Editing a minibinder against a clostridial YokE-like PH domain

The target is the YokE-like PH domain-containing protein of Clostridium tetani.

Target sequence: MFKLKKAKIEKDILEHLSRNGYSVTEENRSLYVIKSKFLNLHYTYPTLEIMYFGKDEILIIAISCFKGVMLNKVKTIPMSEVENITLYKRFLYNKLTMKVNGKKKKYNIPKGLKIPKWHKDNFSILCNELR

Starting binder: MEFFSEGMSAEEILEQKKEYQKALQVMLDEADKSDSLSEDQYFMMLSMVIQIASFIDETAEMKLKELEEEE

Predicted starting complex, target first:
Amino acid sequence: MFKLKKAKIEKDILEHLSRNGYSVTEENRSLYVIKSKFLNLHYTYPTLEIMYFGKDEILIIAISCFKGVMLNKVKTIPMSEVENITLYKRFLYNKLTMKVNGKKKKYNIPKGLKIPKWHKDNFSILCNELR
Amino acid sequence: MEFFSEGMSAEEILEQKKEYQKALQVMLDEADKSDSLSEDQYFMMLSMVIQIASFIDETAEMKLKELEEEE
């Protein structure tokens, strides 16, 4: 079981995914994301996920505080279906948008002093690469 | 729950948004300073603050666009 507390090093996340058959060969391609929802009591418990920007596909992996990385909850989006990936800064958070088969998807990107450094570094790198 | 009352001017919406942002910033700062939050608690608080902040931003944008279209 790979838990959130053990996801402090990007390499450990990628190694775990690789052992389970995912093609995750590039570093600096992962971000924590939170799926954006309007206020609704059902959606007041946001789902923390890891988004990996691979060469041929995007992986979205659910993280549970109690169960860790949930391999039965991995979503794969072929890059051929993805358009207009945009990362941008907001006051208290960052935001990611992309278009998947014509439908806009929105994710909030956490920022805070205690978030792992690999996430902060990757956000800066990806902002420059995905302009 | 409504973050912006009906009938607010654009200036009132922007000022109210700033007040919400100040309160959310205080909550984020307290989470960042705390020695007693577990990593799980920190991420949960952070996620909740961010979800609220994002909703306030989107709602304010919607209200402001509606006012522009009425002019």
């Amino acid at each position: 079981m790979f838990k959130l507390k053990k996801a402090k090093i990007e390499k450990d996340i990628l190694e775990h995914l690789s052992r389970n058959g995912y093609s995750v060969t590039e570093e600096n391609r992962s971000l924590y994301v939170i799926k954006s929802k309007f206020l609704n009591l059902h959606y007041t418990y946001p789902t923390l996920e890891i988004m990996y920007f691979g060469k041929d596909e995007i992986l979205i992996i659910a993280i549970s505080c109690f169960k860790g990385v949930m391999l039965n909850k991995v979503k794969t989006i072929p890059m051929s279906e993805v358009e207009n990936i945009t990362l941008y800064k907001r006051f208290l958070y960052n935001k990611l948008t992309m278009k998947v088969n014509g439908k806009k998807k929105k994710y909030n990107i956490p920022k805070g002093l205690k978030i792992p450094k690999w996430h902060k570094d990757n956000f800066s790198i990806l902002c420059n690469e995905l302009r | 729950m409504e973050f912006f009352s009906e009938g607010m001017s654009a200036e009132e919406i922007l000022e109210q948004k700033k007040e919400y942002q100040k309160a959310l910033q205080v909550m984020l700062d307290e989470a960042d300073k705390s020695d007693s939050l577990s990593e799980d608690q920190y991420f949960m608080m952070l996620s909740m603050v961010i979800q609220i902040a994002s909703f306030i931003d989107e709602t304010a944008e919607m209200k402001l666009k509606e006012l522009e279209e009425e002019e």

All structures and outcomes here come from computation, not from experiment.

The first design, I50L+F55N, is predicted to bind more loosely than the template, meaning the best design so far, here the starting binder. In the binder's second helix, Ile50 rests on target Tyr93, Asn108 and Pro110, whereas leucine misses Asn108. Asn55 keeps the phenylalanine's contacts and adds a hydrogen bond to the target's Lys37 backbone. Elsewhere, binder Asp32 and Tyr42 lose backbone hydrogen bonds to the target, which may outweigh that gain.

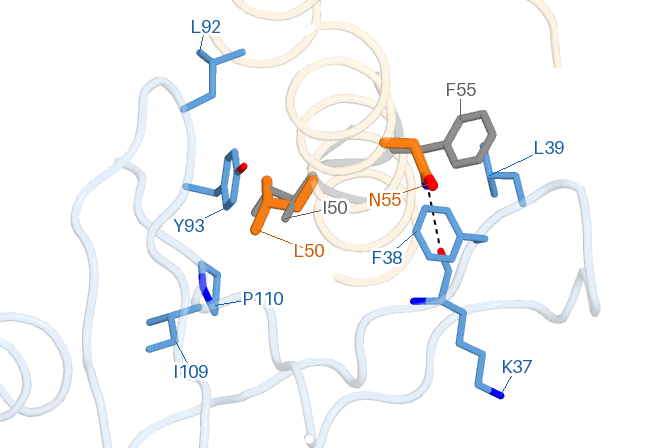
I50L+F55N near target Lys37, Phe38, Tyr93 and Pro110, with old side chains gray, new ones orange and target residues blue. Only one of the repeated predictions is pictured each time, with dashes for its possible hydrogen bonds; a bond that most other predictions lack is treated as absent in the text.

Computationally, the binder carrying L46I+E61D compares favorably with the template. Both edits lie in the second helix. Ile46 keeps the leucine's contact with target Ile115 but gives up Pro110 and Lys111. Glu61 has no stable partner, while the shorter Asp61 forms a salt bridge with target Arg90. That charge pair is a plausible source of the gain, though neither edit is tested alone. This design becomes the template.

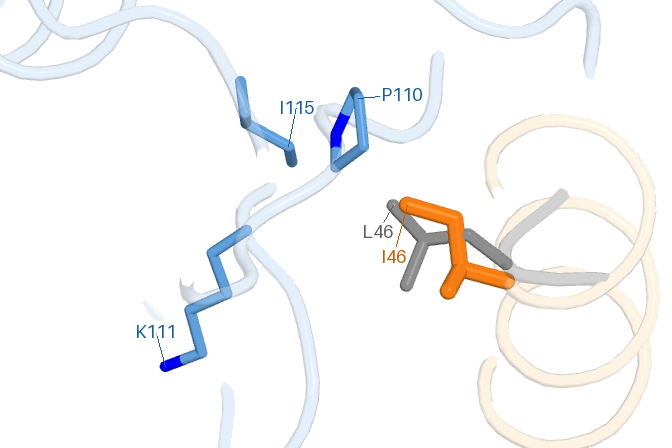
L46I beside target Pro110, Lys111 and Ile115.

Next to the template, the L24I+F55G+D57P variant is expected to bind worse. In the first helix, Ile24 still meets target Leu92, but Gly55 hardly reaches target Phe38. Proline removes Asp57's salt bridge to target Arg90 and hydrogen bond to Tyr93. Glycine and proline also tend to destabilize helices, a possible further cost.

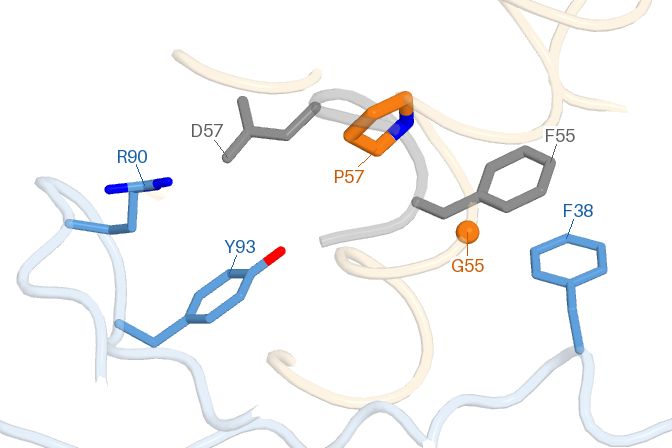
D57P and F55G with target Phe38, Arg90 and Tyr93.

The modelled interface for F43K+I50V is likely weaker than the template's. Phe43, in the second helix, lies against a largely hydrophobic patch of target Leu4, Tyr32, Leu48, Ile115 and Pro116, and lysine retains only Leu48. Val50 keeps the isoleucine's partners and adds target Ile34, so the charged residue at 43 is the likelier culprit.

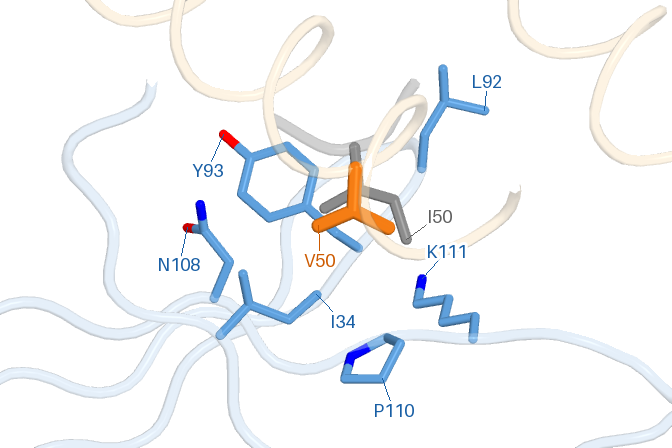
I50V among target Ile34, Tyr93, Asn108 and Pro110.

L28M+A31G+Y42V is predicted to be far looser than the template. Met28 preserves the contact with target Leu92. Binder Ala31 and Tyr42 both hydrogen-bond to target Lys114, but glycine and valine scarcely reach it. The binder's Asp32 and Ser34 lose their bonds to the same target loop, suggesting that this whole edge loosens.

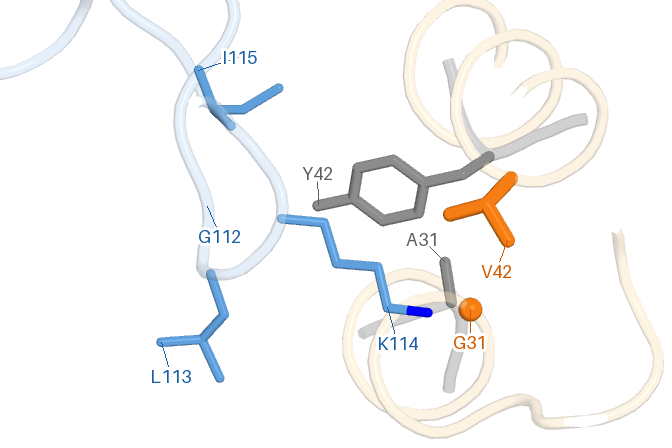
Y42V and A31G along the target loop from Gly112 to Ile115.

In the calculations, the binder carrying Q25M+D32E+D57E compares unfavorably with the template. Met25 adds target Phe91 to its Leu92 contact, and Glu32 adds hydrogen bonds to target Lys114. Glu57 keeps the aspartate's polar bonds but no longer nestles against target Arg90 and Tyr93, and binder Tyr42 loses its hydrogen bond. New contacts alone do not guarantee a better design.

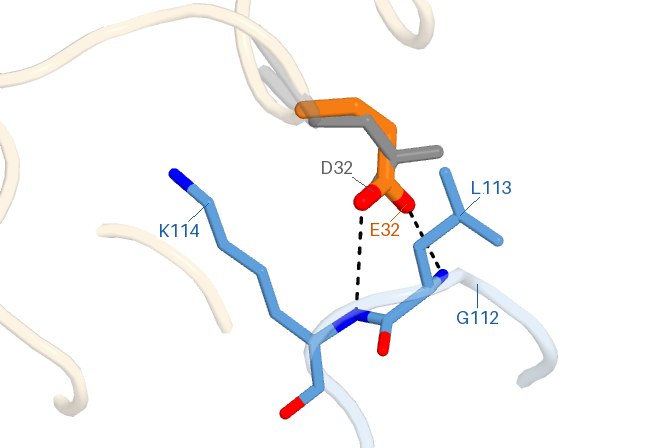
D32E beside target Gly112, Leu113 and Lys114.

Against the template, the K33N+S34D+F55M variant is predicted to bind better. Position 33 has no lasting target contact before or after. Asp34, in the loop between the binder's helices, keeps the serine's backbone hydrogen bond to target Lys114, and Met55 gives up target Phe38. The contacts do not explain the gain, although a more negative binder surface may suit this lysine-rich target. These edits are carried into the new template.

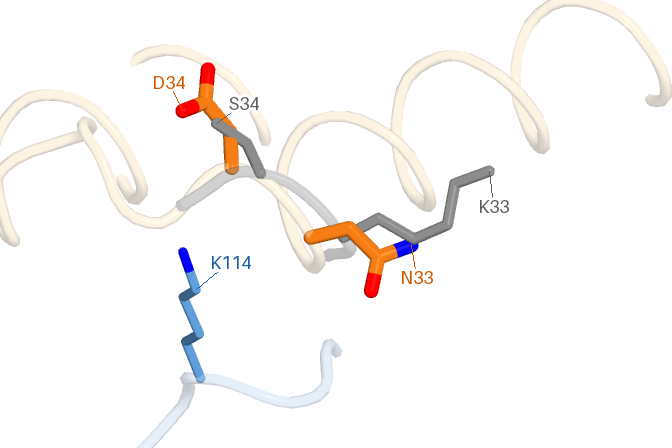
S34D and K33N near target Lys114.

The computed interface for F43I+Q51F is likely much weaker than the template's. Phe51, in the second helix, adds target Thr44 to the glutamine's contact with Pro46. Ile43, however, holds only target Leu48, abandoning Leu4, Tyr32 and Ile115. Hydrophobicity alone seems insufficient at 43, where a side chain branched near the backbone may lack reach.

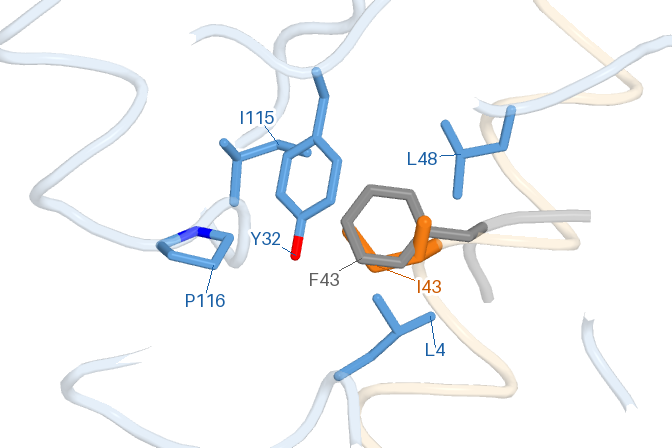
F43I facing target Leu4, Tyr32, Leu48 and Ile115.

Y42I+E58R probably binds far more loosely than the template, according to the predictions. Ile42 touches target Lys114 but has no hydroxyl to bond with its backbone. Arg58 replaces the glutamate's salt bridge to target Lys95 with a positive charge near Lys106. Either change could be costly.

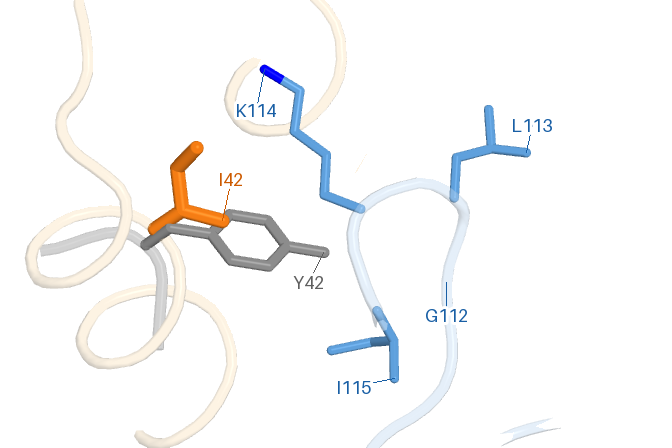
Y42I beside target Leu113, Lys114 and Ile115.

Computationally, the binder carrying M27A+L28Y+F43M falls short of the template. Position 27 stays away from the target. Tyr28 reaches beyond the leucine's partner, target Leu92, and hydrogen-bonds to the backbones of Leu92, Lys111 and Gly112. Met43 covers most of the phenylalanine's patch but misses target Leu4, while binder Glu39 loses target Lys5. Losing that corner may outweigh the new bonds.

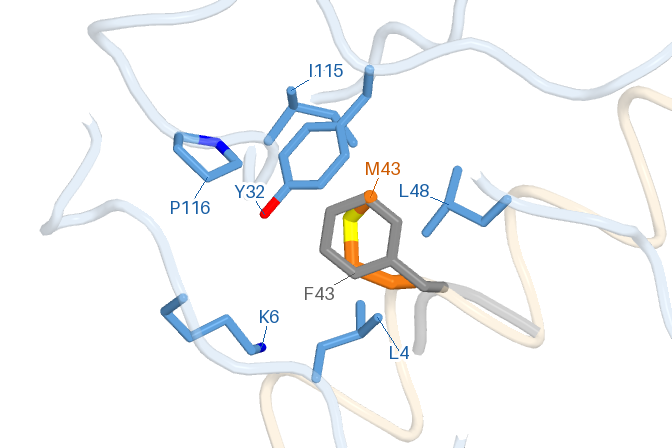
F43M among target Leu4, Tyr32, Leu48 and Ile115.

Next to the template, the L24W+I46F variant is expected to bind much worse. Trp24 touches target Leu92 just as leucine does. Phe46 shifts from target Ile115 to Pro110 and Gly112, and binder Ala53 loses target Tyr93. The larger rings may keep the helices from seating closely.

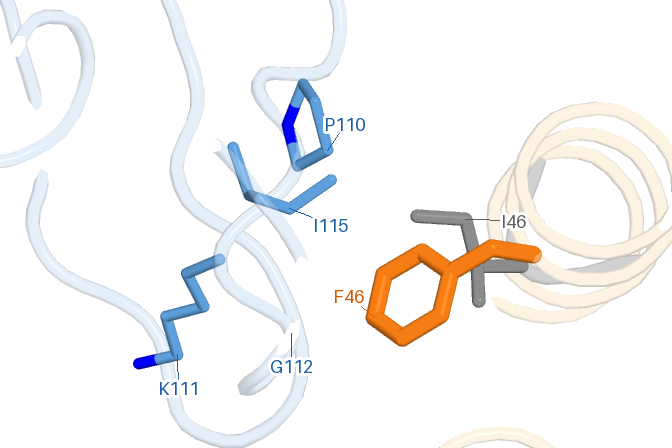
I46F with target Pro110, Gly112 and Ile115.

The modelled interface for D35N+E39D+E58D is likely on a par with the template's, so the template stays. Binder loop position 35 only grazes target Lys114 either way. Asp39 trades the glutamate's hold on target Lys5 for contact with Leu4 and a salt bridge to Lys8, while Asp58 loses the bridge to Lys95. Gains and losses may cancel.

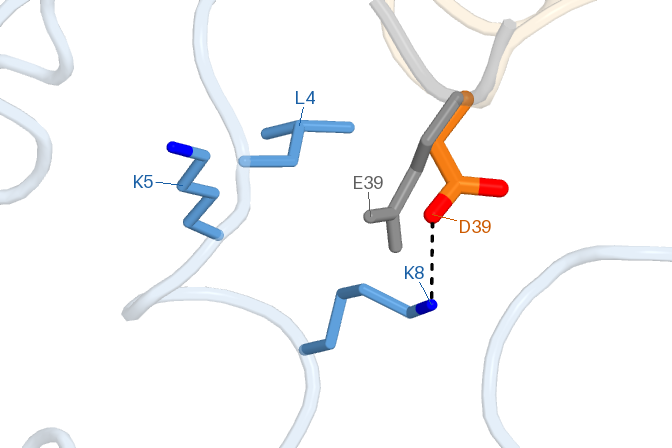
E39D near target Leu4, Lys5 and Lys8.

M27P+D32N+E39S is predicted to be indistinguishable from the template and is not kept. Pro27, like the methionine, makes no stable target contact. Asn32 preserves the hydrogen bond to the target's Leu113 backbone, and Ser39 swaps target Lys5 for a hydrogen bond to Lys8. Neither 32 nor 39 appears to need a negative charge.

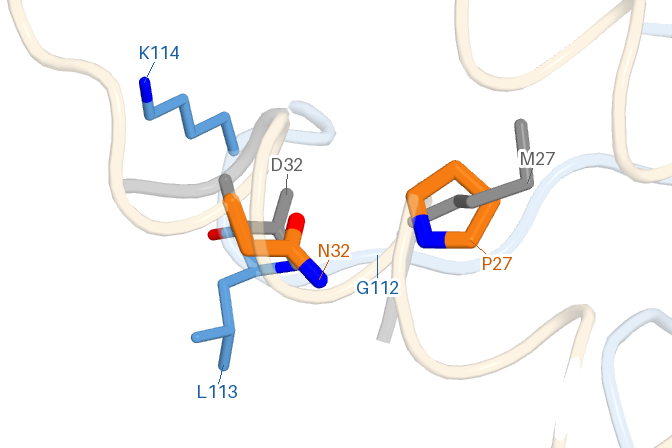
D32N and M27P, shown with target Gly112, Leu113 and Lys114.

In the calculations, the binder carrying E39A+Y42R+D57Q fares far worse than the template. No reliable bound arrangement emerges, so its contacts cannot be read. The edits remove two acids, including the partner of target Arg90, and replace the tyrosine beside target Lys114 with a positive residue. All of this could disfavor a basic surface.

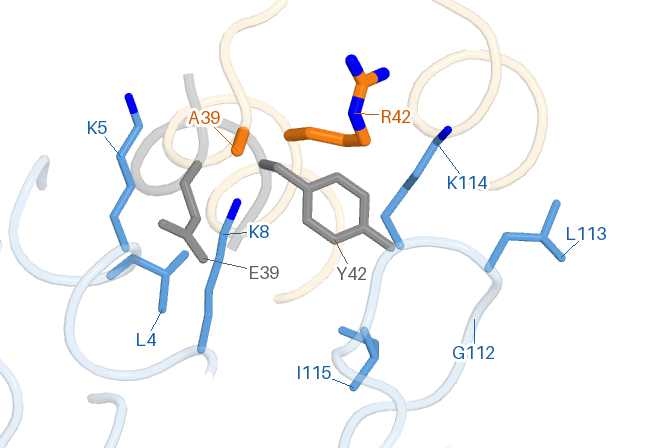
Y42R and E39A, shown with target Lys5, Lys8 and Lys114.

Against the template, the A31V+Q51L+D57E variant is predicted to bind worse. Leu51 adds target Tyr45 to the Pro46 contact, but Val31 loses the alanine's backbone hydrogen bond to target Lys114. Glu57 again keeps its polar bonds while no longer resting on target Tyr93, hinting that the shorter aspartate fits better.

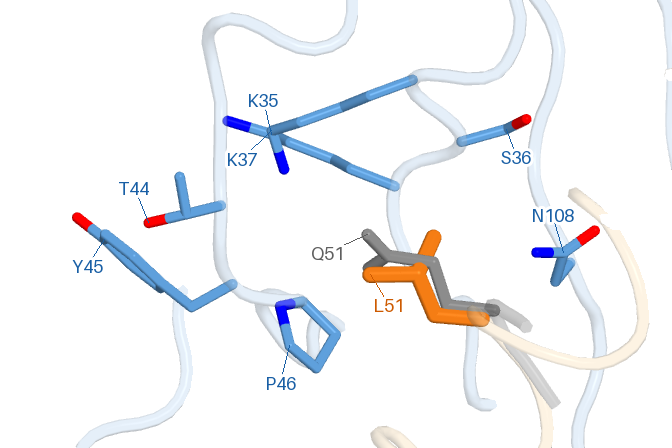
Q51L beside target Tyr45 and Pro46.

The computed interface for D40E+F43K is likely poorer than the template's. Glu40 touches target Cys65 as the aspartate does. Lys43 hydrogen-bonds to target Tyr32 and touches Leu48 but leaves Leu4 and Ile115. A polar bond seems a poor substitute for hydrophobic cover here.

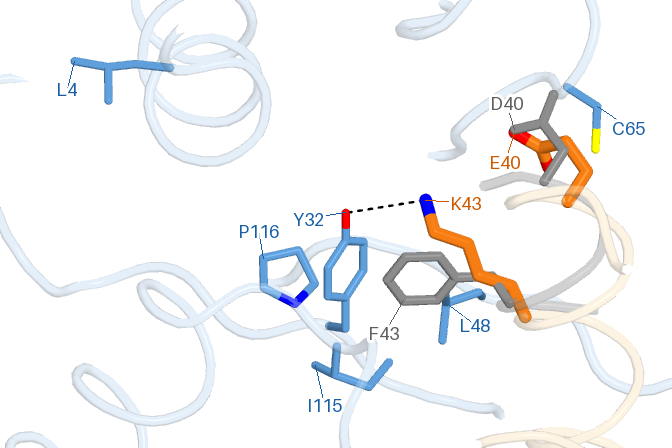
F43K and D40E with target Leu4, Tyr32, Leu48 and Cys65.

D35Q+D40Y+F43L is expected to bind about as tightly as the template, which is retained. Gln35 loses a marginal contact with target Lys114, and Leu43 keeps only target Tyr32 and Leu48. Tyr40, however, spreads from target Cys65 onto Leu4, Ile63 and Ser64, possibly making up for the ring lost at 43.

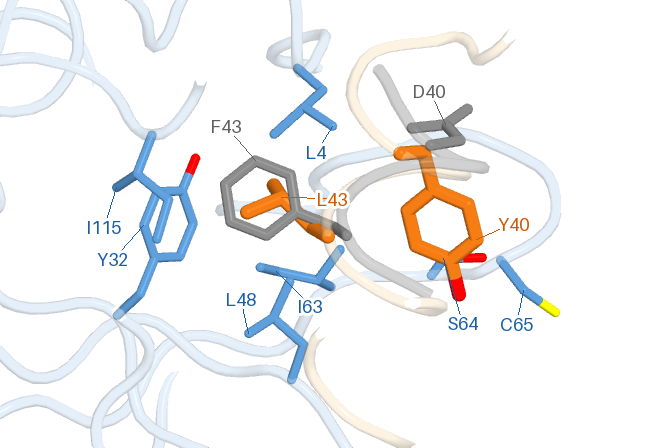
F43L and D40Y among target Leu4, Tyr32, Leu48, Ile63 and Cys65.

Computationally, the binder carrying Q25K+L28Y is comparable to the template and does not replace it. Position 25 moves from target Leu92 to Phe91. Tyr28 again bonds to the backbones of target Leu92, Lys111 and Gly112, but binder Ile46 loses target Ile115. The extra bonds bring no evident net gain.

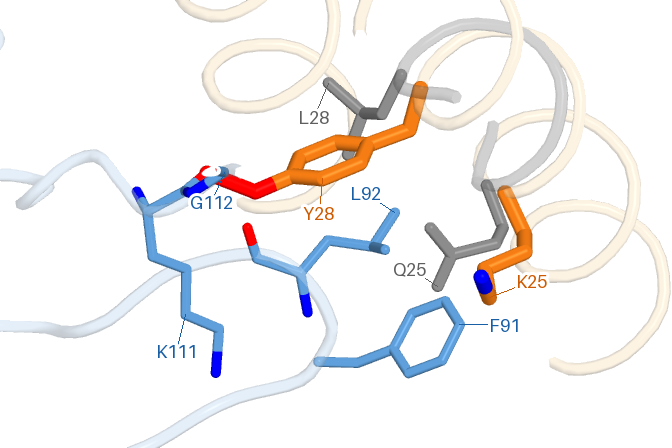
L28Y and Q25K near target Phe91, Leu92, Lys111 and Gly112.

The best design overall is the starting binder with K33N+S34D+L46I+F55M+E61D. It is predicted to bind better than the start, with a confidently modelled interface.

Final binder: MEFFSEGMSAEEILEQKKEYQKALQVMLDEADNDDSLSEDQYFMMISMVIQIASMIDETADMKLKELEEEE

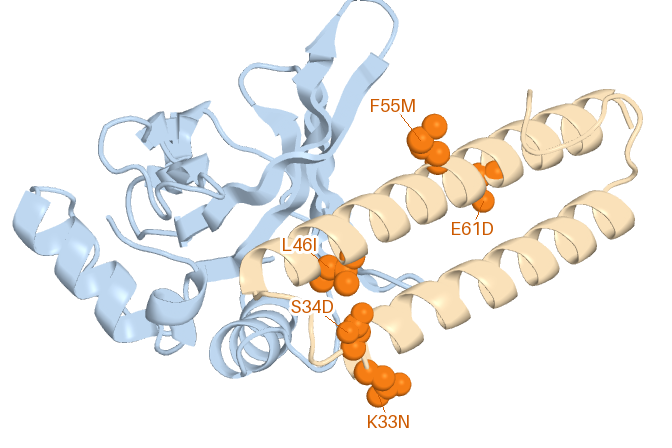
The final complex, with the target pale blue, the binder pale orange and side chains that differ from the start as orange spheres.

Since the edits come in groups, the lessons for single positions are inferences. The predictions favor a hydrophobic center: binder Phe43 across target Leu4, Tyr32, Leu48 and Ile115, an aliphatic residue such as isoleucine at 46, and Ile50 against target Tyr93, Asn108 and Pro110. Binder Leu24 and Leu28 cover target Leu92, with tyrosine tolerated at 28. The target's Leu113 and Lys114 call for hydrogen-bond partners, supplied by binder Ala31, Asp32, Asp34 and Tyr42; every design replacing Tyr42 is predicted to bind far worse.

At the rim, the predictions favor acids, with binder Asp57 and Asp61 facing target Arg90 and Glu58 facing Lys95. Binder positions 27, 35 and 39 appear tolerant. The changes to avoid are lysine or isoleucine at 43, added positive charge at 42 or 58, paired bulky rings at 24 and 46, and glycine or proline at helical positions that touch the target.